Minibinder designs against a Bradyrhizobium PepSY domain-containing protein

The target is a PepSY domain-containing protein from Bradyrhizobium.

Target sequence: MRRALLMTSALLLATPASAEILSWDGVGPVRLGMNVKAAEQALKTKLLPRQLPFEDDQCYVTWRADGQDPGLGYVIEHGKVTVIQVYSSDGKAPHVADTHGLEIGAAEGAIEGAYGQVTKSLGFYDRGGNDVADTNAEHDPKDAKSDYSPEYQLEVESPDHKRSILFTAQAGKVIRLSTGLRPTVLEPEPCQ

Starting binder sequence: MKLLVIVEVNQINEKKKIRERFIAVIIIESDEELTMEEVMEKVEEELKNRGYSPYAKILKIEEE

All structures and binding outcomes here are computed predictions, not measurements.

The first design applies L4Y/L59M to the starting binder, which serves as the parent until another design improves on it. Binder L4 only grazes target L48, while L59 rests against target W63. Computed binding goes down. M59 stays on W63, Y4 finds no lasting partner, and binder K57 gains a hydrogen bond to target Q192. These small shifts do not explain the drop.

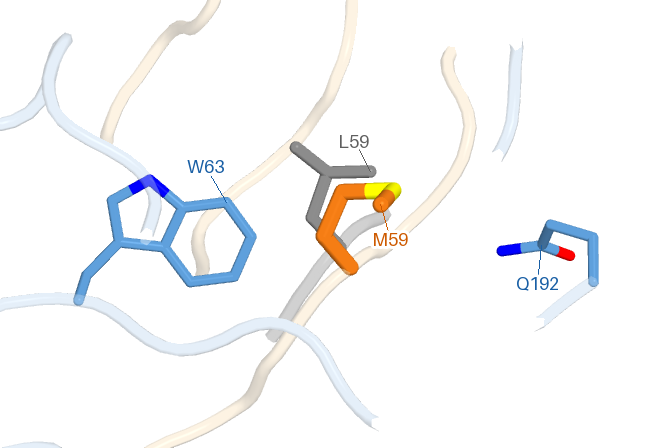
L59M with target W63 and Q192; close-ups show the old side chain in gray, the new one in orange and target residues in blue. Here and below, any dashes link polar atoms that lie close in one sampled model; the discussion ignores those that don't recur across predictions.

F22R/E62F changes a strand residue that lies against target S88, and a glutamate that touches target L48 and P49 and hydrogen-bonds to Q51. The pair lowers computed binding. R22 and F62 keep the close contacts, but phenylalanine cannot supply the bond to Q51. That loss may matter, as may the new charge at 22.

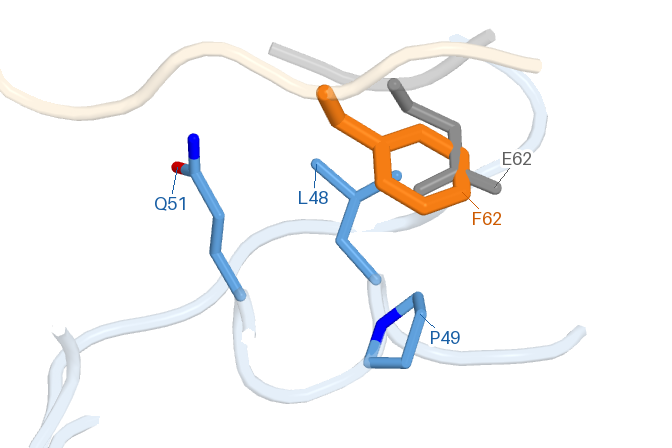
E62F beside target L48, P49 and Q51.

L59K/I61M alters the binder's third strand, where L59 touches target W63 and the backbone of I61 hydrogen-bonds to target Q51. Computed binding goes up, and this design becomes the parent. Both interactions survive, though binder R21 loses touch with target Y125. Lysine may suit the tryptophan by laying its long chain against the ring with its charge exposed, but neither swap can be credited separately.

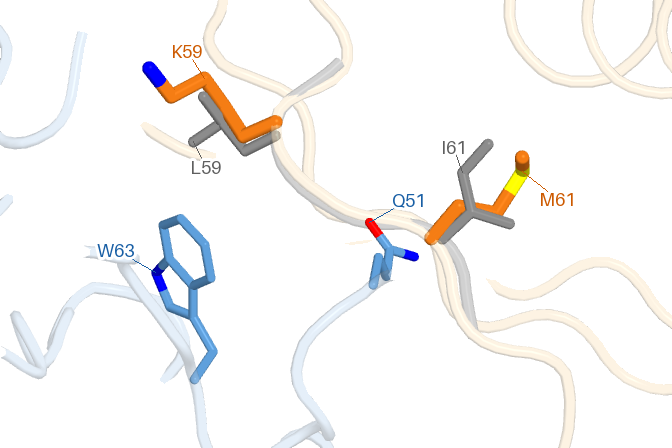
L59K/I61M with target Q51 and W63.

K60F replaces a lysine that lies against target L48, T62 and W63, hydrogen-bonds to the backbone of P49 and forms a salt bridge with E55. Computed binding falls sharply. F60 touches L48, P49, Q51 and W63 but makes neither polar interaction. The site probably needs the charged tip of lysine as well as its hydrocarbon chain.

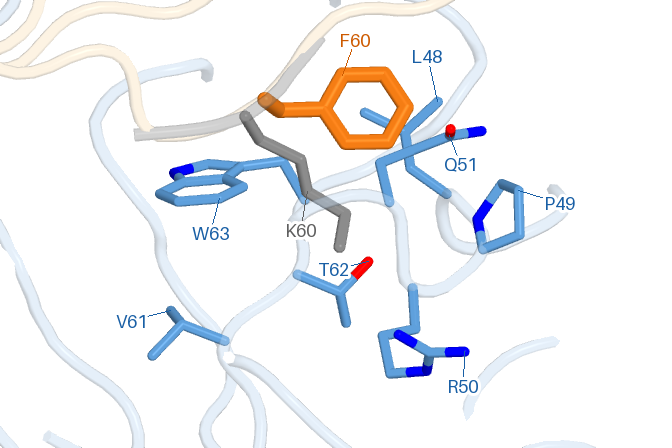
K60F among target L48, P49, Q51, T62 and W63.

In I6V/F22I, the outgoing I6 touches target L48 and W63, and F22 touches target S88. The result is a drop in computed binding. The shorter V6 reaches only W63, I22 shifts to target S89, and binder I23 loses its backbone hydrogen bond with target D90. Reduced packing or looser strand pairing could be responsible.

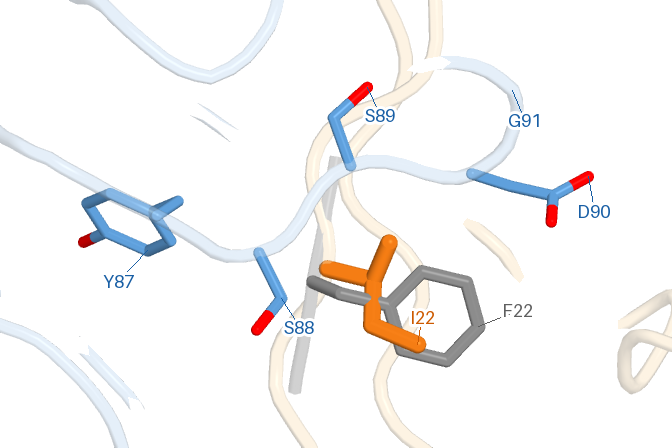
F22I near target S88, S89 and D90.

E62H is a single swap of a glutamate that, in this parent, sits against target L48 and P49. Computed binding rises, and H62 is carried forward. Histidine touches the same residues, so no new partner accounts for the gain. A compact, mostly neutral ring may suit this nonpolar patch better than a carboxylate does.

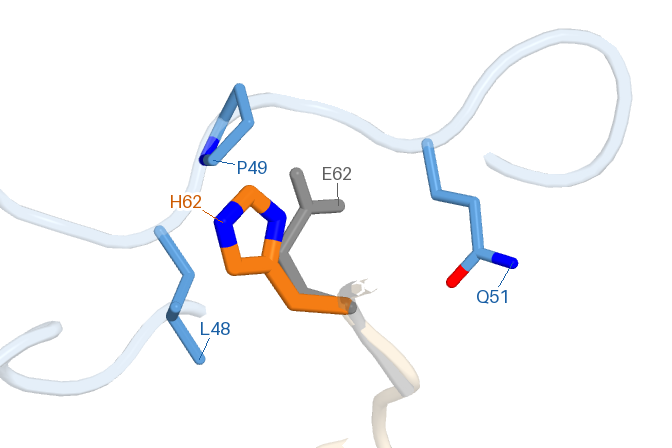
E62H beside target L48, P49 and Q51.

E14F/F22I/A24V changes loop residue E14, which brushes target H139, along with F22 on target S88 and A24 at the edge of target D90. Computed binding goes down by a large margin. F14 only skims target Y148, I22 and V24 keep their predecessors' contacts, and binder K17 loses contact with target D147. The added hydrophobic groups find little to cover, but the contacts do not explain so large a fall.

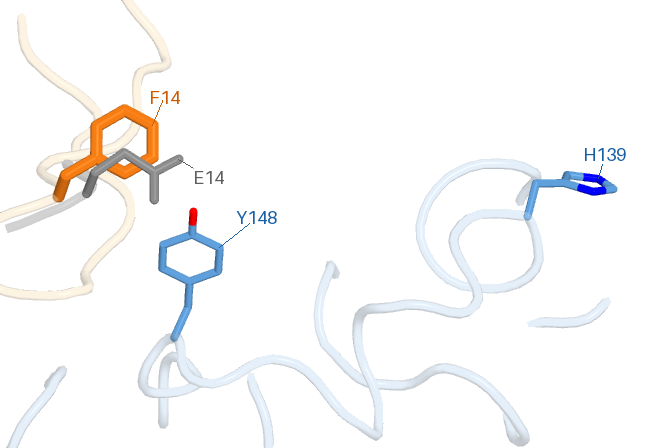
E14F near target H139 and Y148.

A24S/V25Q/M61V involves A24, marginally in contact with target D90, V25 against target P70, and M61 with its backbone bond to target Q51. Computed binding is essentially unchanged, so the parent stays. S24 gains a hydrogen bond to D90 and Q25 remains on P70, while V61 keeps only a faint contact with Q51. The gain and loss may cancel.

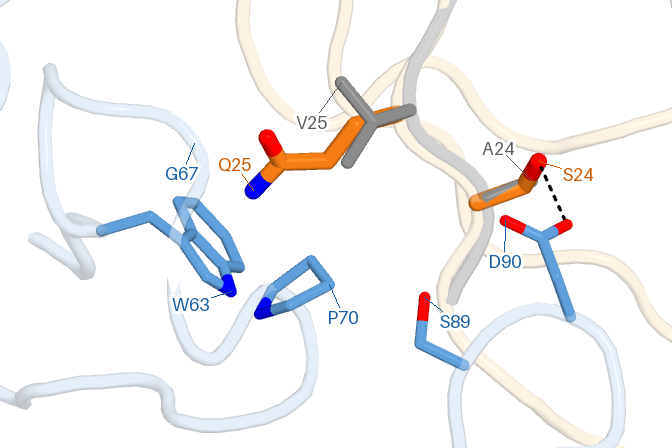
A24S/V25Q with target P70, S89 and D90.

R19H/Y52D/Y55F changes R19, whose backbone bonds to target Q170, and two loop tyrosines: Y52 hydrogen-bonds to target D90, and Y55 grazes target N136. This lowers computed binding. H19 retains the backbone bond, but neither D52 nor F55 holds a target contact. Trading a hydrogen-bond donor for a negative charge near D90 is a plausible cause, though it is not isolated.

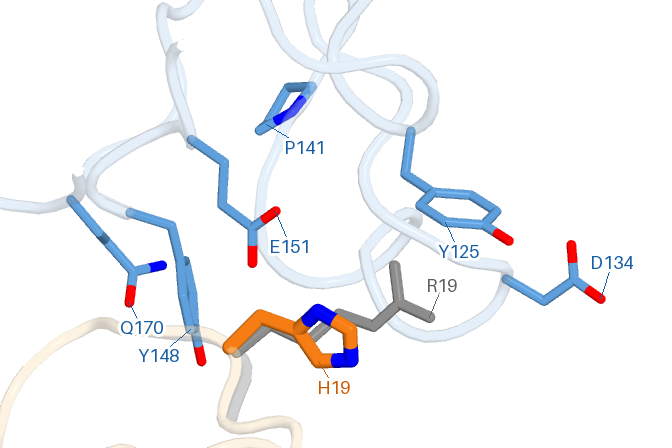
R19H among target Y125, D134, Y148, E151 and Q170.

I18L/K60N swaps the isoleucine against target Q170 and the lysine that bridges to target E55. Computed binding declines. L18 still touches Q170, and N60 keeps target L48, W63 and the hydrogen bond to the P49 backbone. The salt bridge is gone, which suggests that a neutral donor cannot do all of lysine's work.

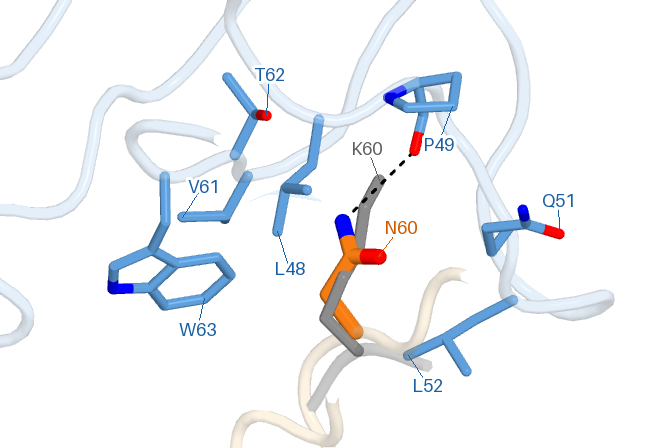
K60N with target L48, P49, Q51 and W63.

L4R/K60N combines that same lysine swap with a change at L4, which lightly touches target L48 and A65. Down goes computed binding. R4 only brushes target A65, D66 and G67, and N60 lacks the E55 bridge. Binder M61 also loses its bond to target Q51 and H62 leaves target P49, so the swap at 60 may unsettle its neighbours.

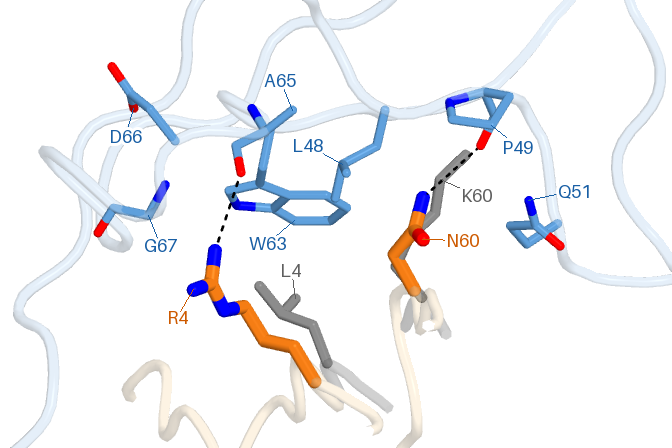
L4R/K60N with target L48, P49, Q51, W63, A65, D66 and G67.

K60F is now tried alone on the H62 parent, where the lysine still engages target L48, P49, E55 and W63. Computed binding drops steeply. F60 lies against target L48, T62 and W63, with no salt bridge or hydrogen bond. Binder R21 gains a salt bridge to target E151, which evidently does not compensate.

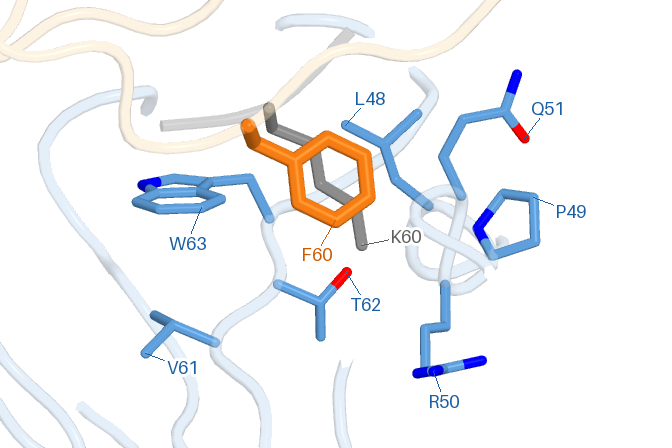
K60F among target L48, P49, T62 and W63.

L4R/N10Y changes two residues of the first strand: L4, on the fringe of target L48 and A65, and N10, which has no consistent partner. Computed binding goes up, making this the new parent. R4 hydrogen-bonds to the backbone of target R64 and A65, while Y10 just reaches target E189. Binder R21 gains the bridge to target E151, and K17 loses target D147. Arginine's reach and donor groups offer a likely explanation, although R4 made no such bonds alongside N60, and Y10 may contribute.

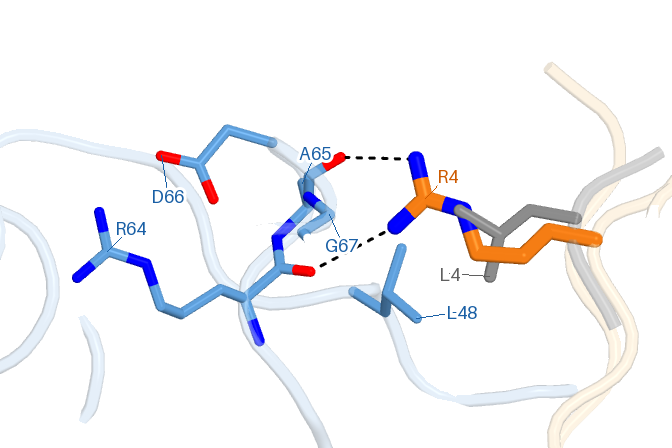
L4R beside target L48, R64, A65, D66 and G67.

N13D/K60Y/H62R replaces N13, which skims target Y148, K60 with its bridge to target E55, and H62 against target L48 and P49. Computed binding comes out lower. D13 has no stable contact, and R62 gives up L48 while bonding to the backbone of target R50. Y60 keeps a hydrogen bond to the P49 backbone but cannot form the salt bridge, a likely part of the cost.

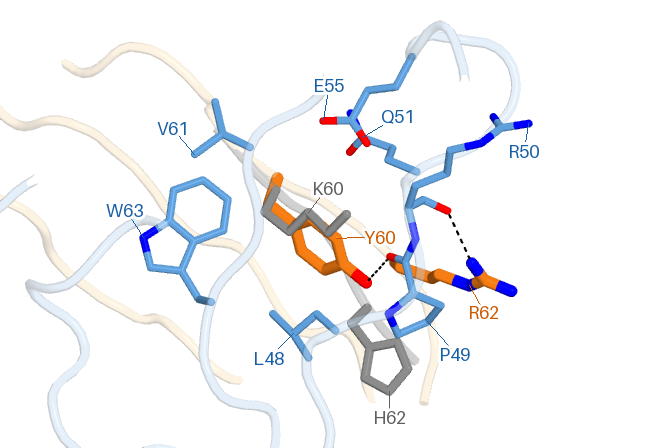
K60Y/H62R with target L48, P49, R50, Q51, E55 and W63.

K60V puts a short, branched residue where lysine reaches target E55 and the P49 backbone. The swap reduces computed binding. V60 touches target L48, Q51 and W63 but loses both polar links, and binder M61 and H62 lose their respective holds on target Q51 and P49. Valine is less costly than phenylalanine was on earlier parents, so missing polar links are probably not the whole explanation for phenylalanine's larger penalty.

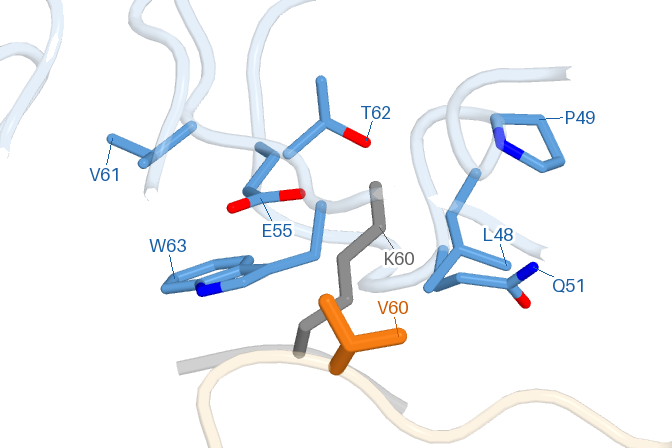
K60V among target L48, P49, Q51, E55 and W63.

K60N/M61V changes the lysine paired with target E55 and the neighbouring methionine, whose backbone bonds to target Q51. Computed binding goes down. N60 preserves the bond to the target P49 backbone without the salt bridge, V61 only grazes Q51, and binder H62 slips off P49. As before, losing the lysine appears to loosen this strand.

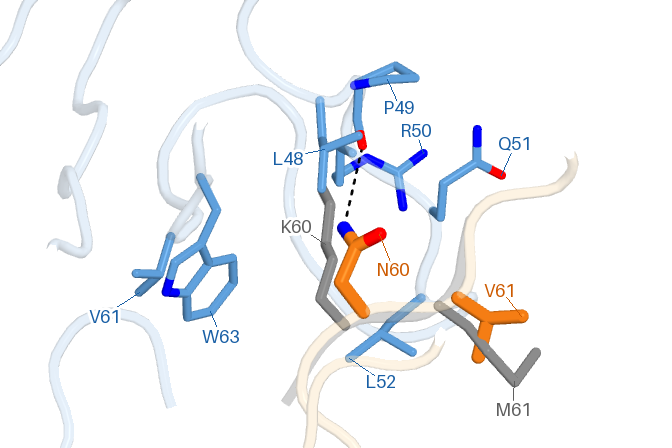
K60N/M61V with target L48, P49, Q51 and W63.

I18L/I23W/M61V changes I18 against target Q170, M61 at target Q51, and I23, which touches target Y87 and S89 and hydrogen-bonds through its backbone to S88, S89 and D90. Computed binding increases, and all three swaps enter the parent. L18 and V61 keep the old interactions, and binder K17 regains target D147. W23 retains the Y87 and S89 contacts and the backbone pairing with S88 and D90, loses the bond to S89, and extends onto target W63, G71 and G73. Glycines leave room for a broad ring, so tryptophan is the likeliest contributor, though it is not tested alone.

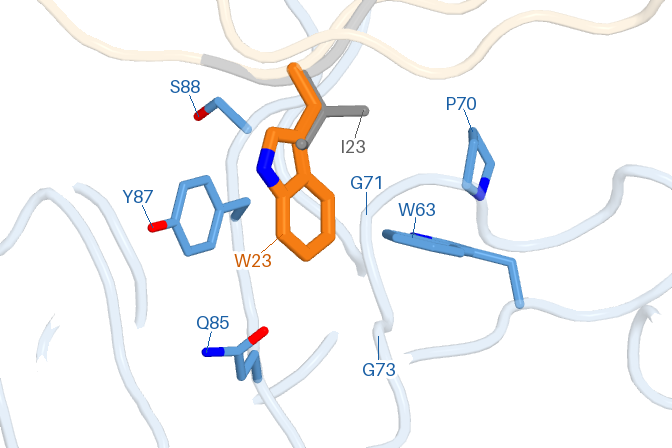
I23W among target W63, G71, G73, Y87 and S88.

L18K/K60Y replaces the leucine on target Q170 and the lysine bridging to target E55. Computed binding falls, and the parent stands. K18 still touches Q170. Y60 lies against target L48, P49, Q51 and W63 and bonds to the P49 backbone, but the missing salt bridge again seems the most likely cost.

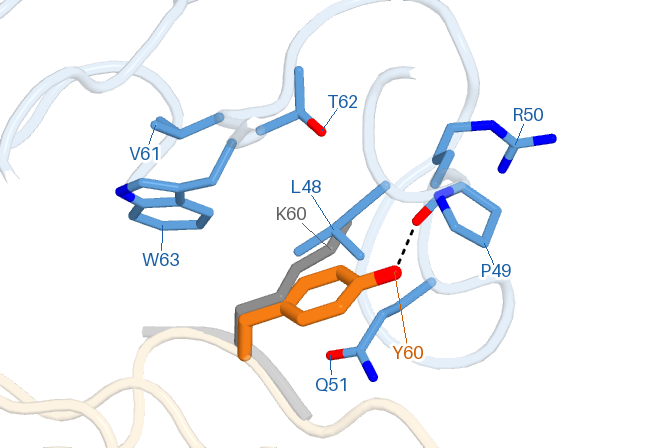
K60Y with target L48, P49, Q51 and W63.

The best design overall is the one produced by I18L/I23W/M61V. Relative to the start it carries L4R/N10Y/I18L/I23W/L59K/I61V/E62H. Its computed binding is far higher, and its interface is predicted with confidence.

Best binder sequence: MKLRVIVEVYQINEKKKLRERFWAVIIIESDEELTMEEVMEKVEEELKNRGYSPYAKIKKVHEE

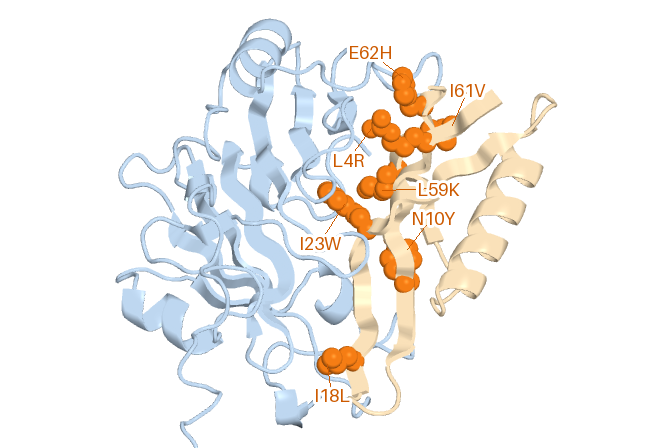
The whole final complex, with the target in pale blue, the binder in pale orange and side chains that differ from the start as orange spheres.

The predictions favor a binder that surrounds target W63 and is held by polar links nearby. The clearest preference is lysine at binder position 60, with its chain against target L48 and W63 and its tip reaching E55 and the P49 backbone. Every design with phenylalanine, tyrosine, asparagine or valine there has lower computed binding, and phenylalanine is the worst. At 62, histidine is favored over glutamate against target L48 and P49, the only gain traced to a single swap.

With support only from combined swaps, the predictions also favor tryptophan at binder 23 over the target's G71 and G73, lysine at 59 against target W63, and arginine at 4 donating to the backbone of target R64 and A65. Binder I6 completes the contact with W63.

The second strand's backbone bonds appear worth preserving: binder K17 to target S149, R19 to Q170, and W23 to S88 and D90. Position 61 bonds to target Q51 through its backbone and can do so as isoleucine, methionine or valine. Basic side chains suit this acidic surface, with binder K17, R19, R21, R50 and K57 modelled in salt bridges to target D147, D126, E151, D90 and E189, respectively.

Above all, the predictions argue against giving up binder K60. More tentatively, they disfavor replacing F22, shortening I6, putting an acid at 52 near target D90, and adding hydrophobic bulk where it scarcely reaches the target, as at 14.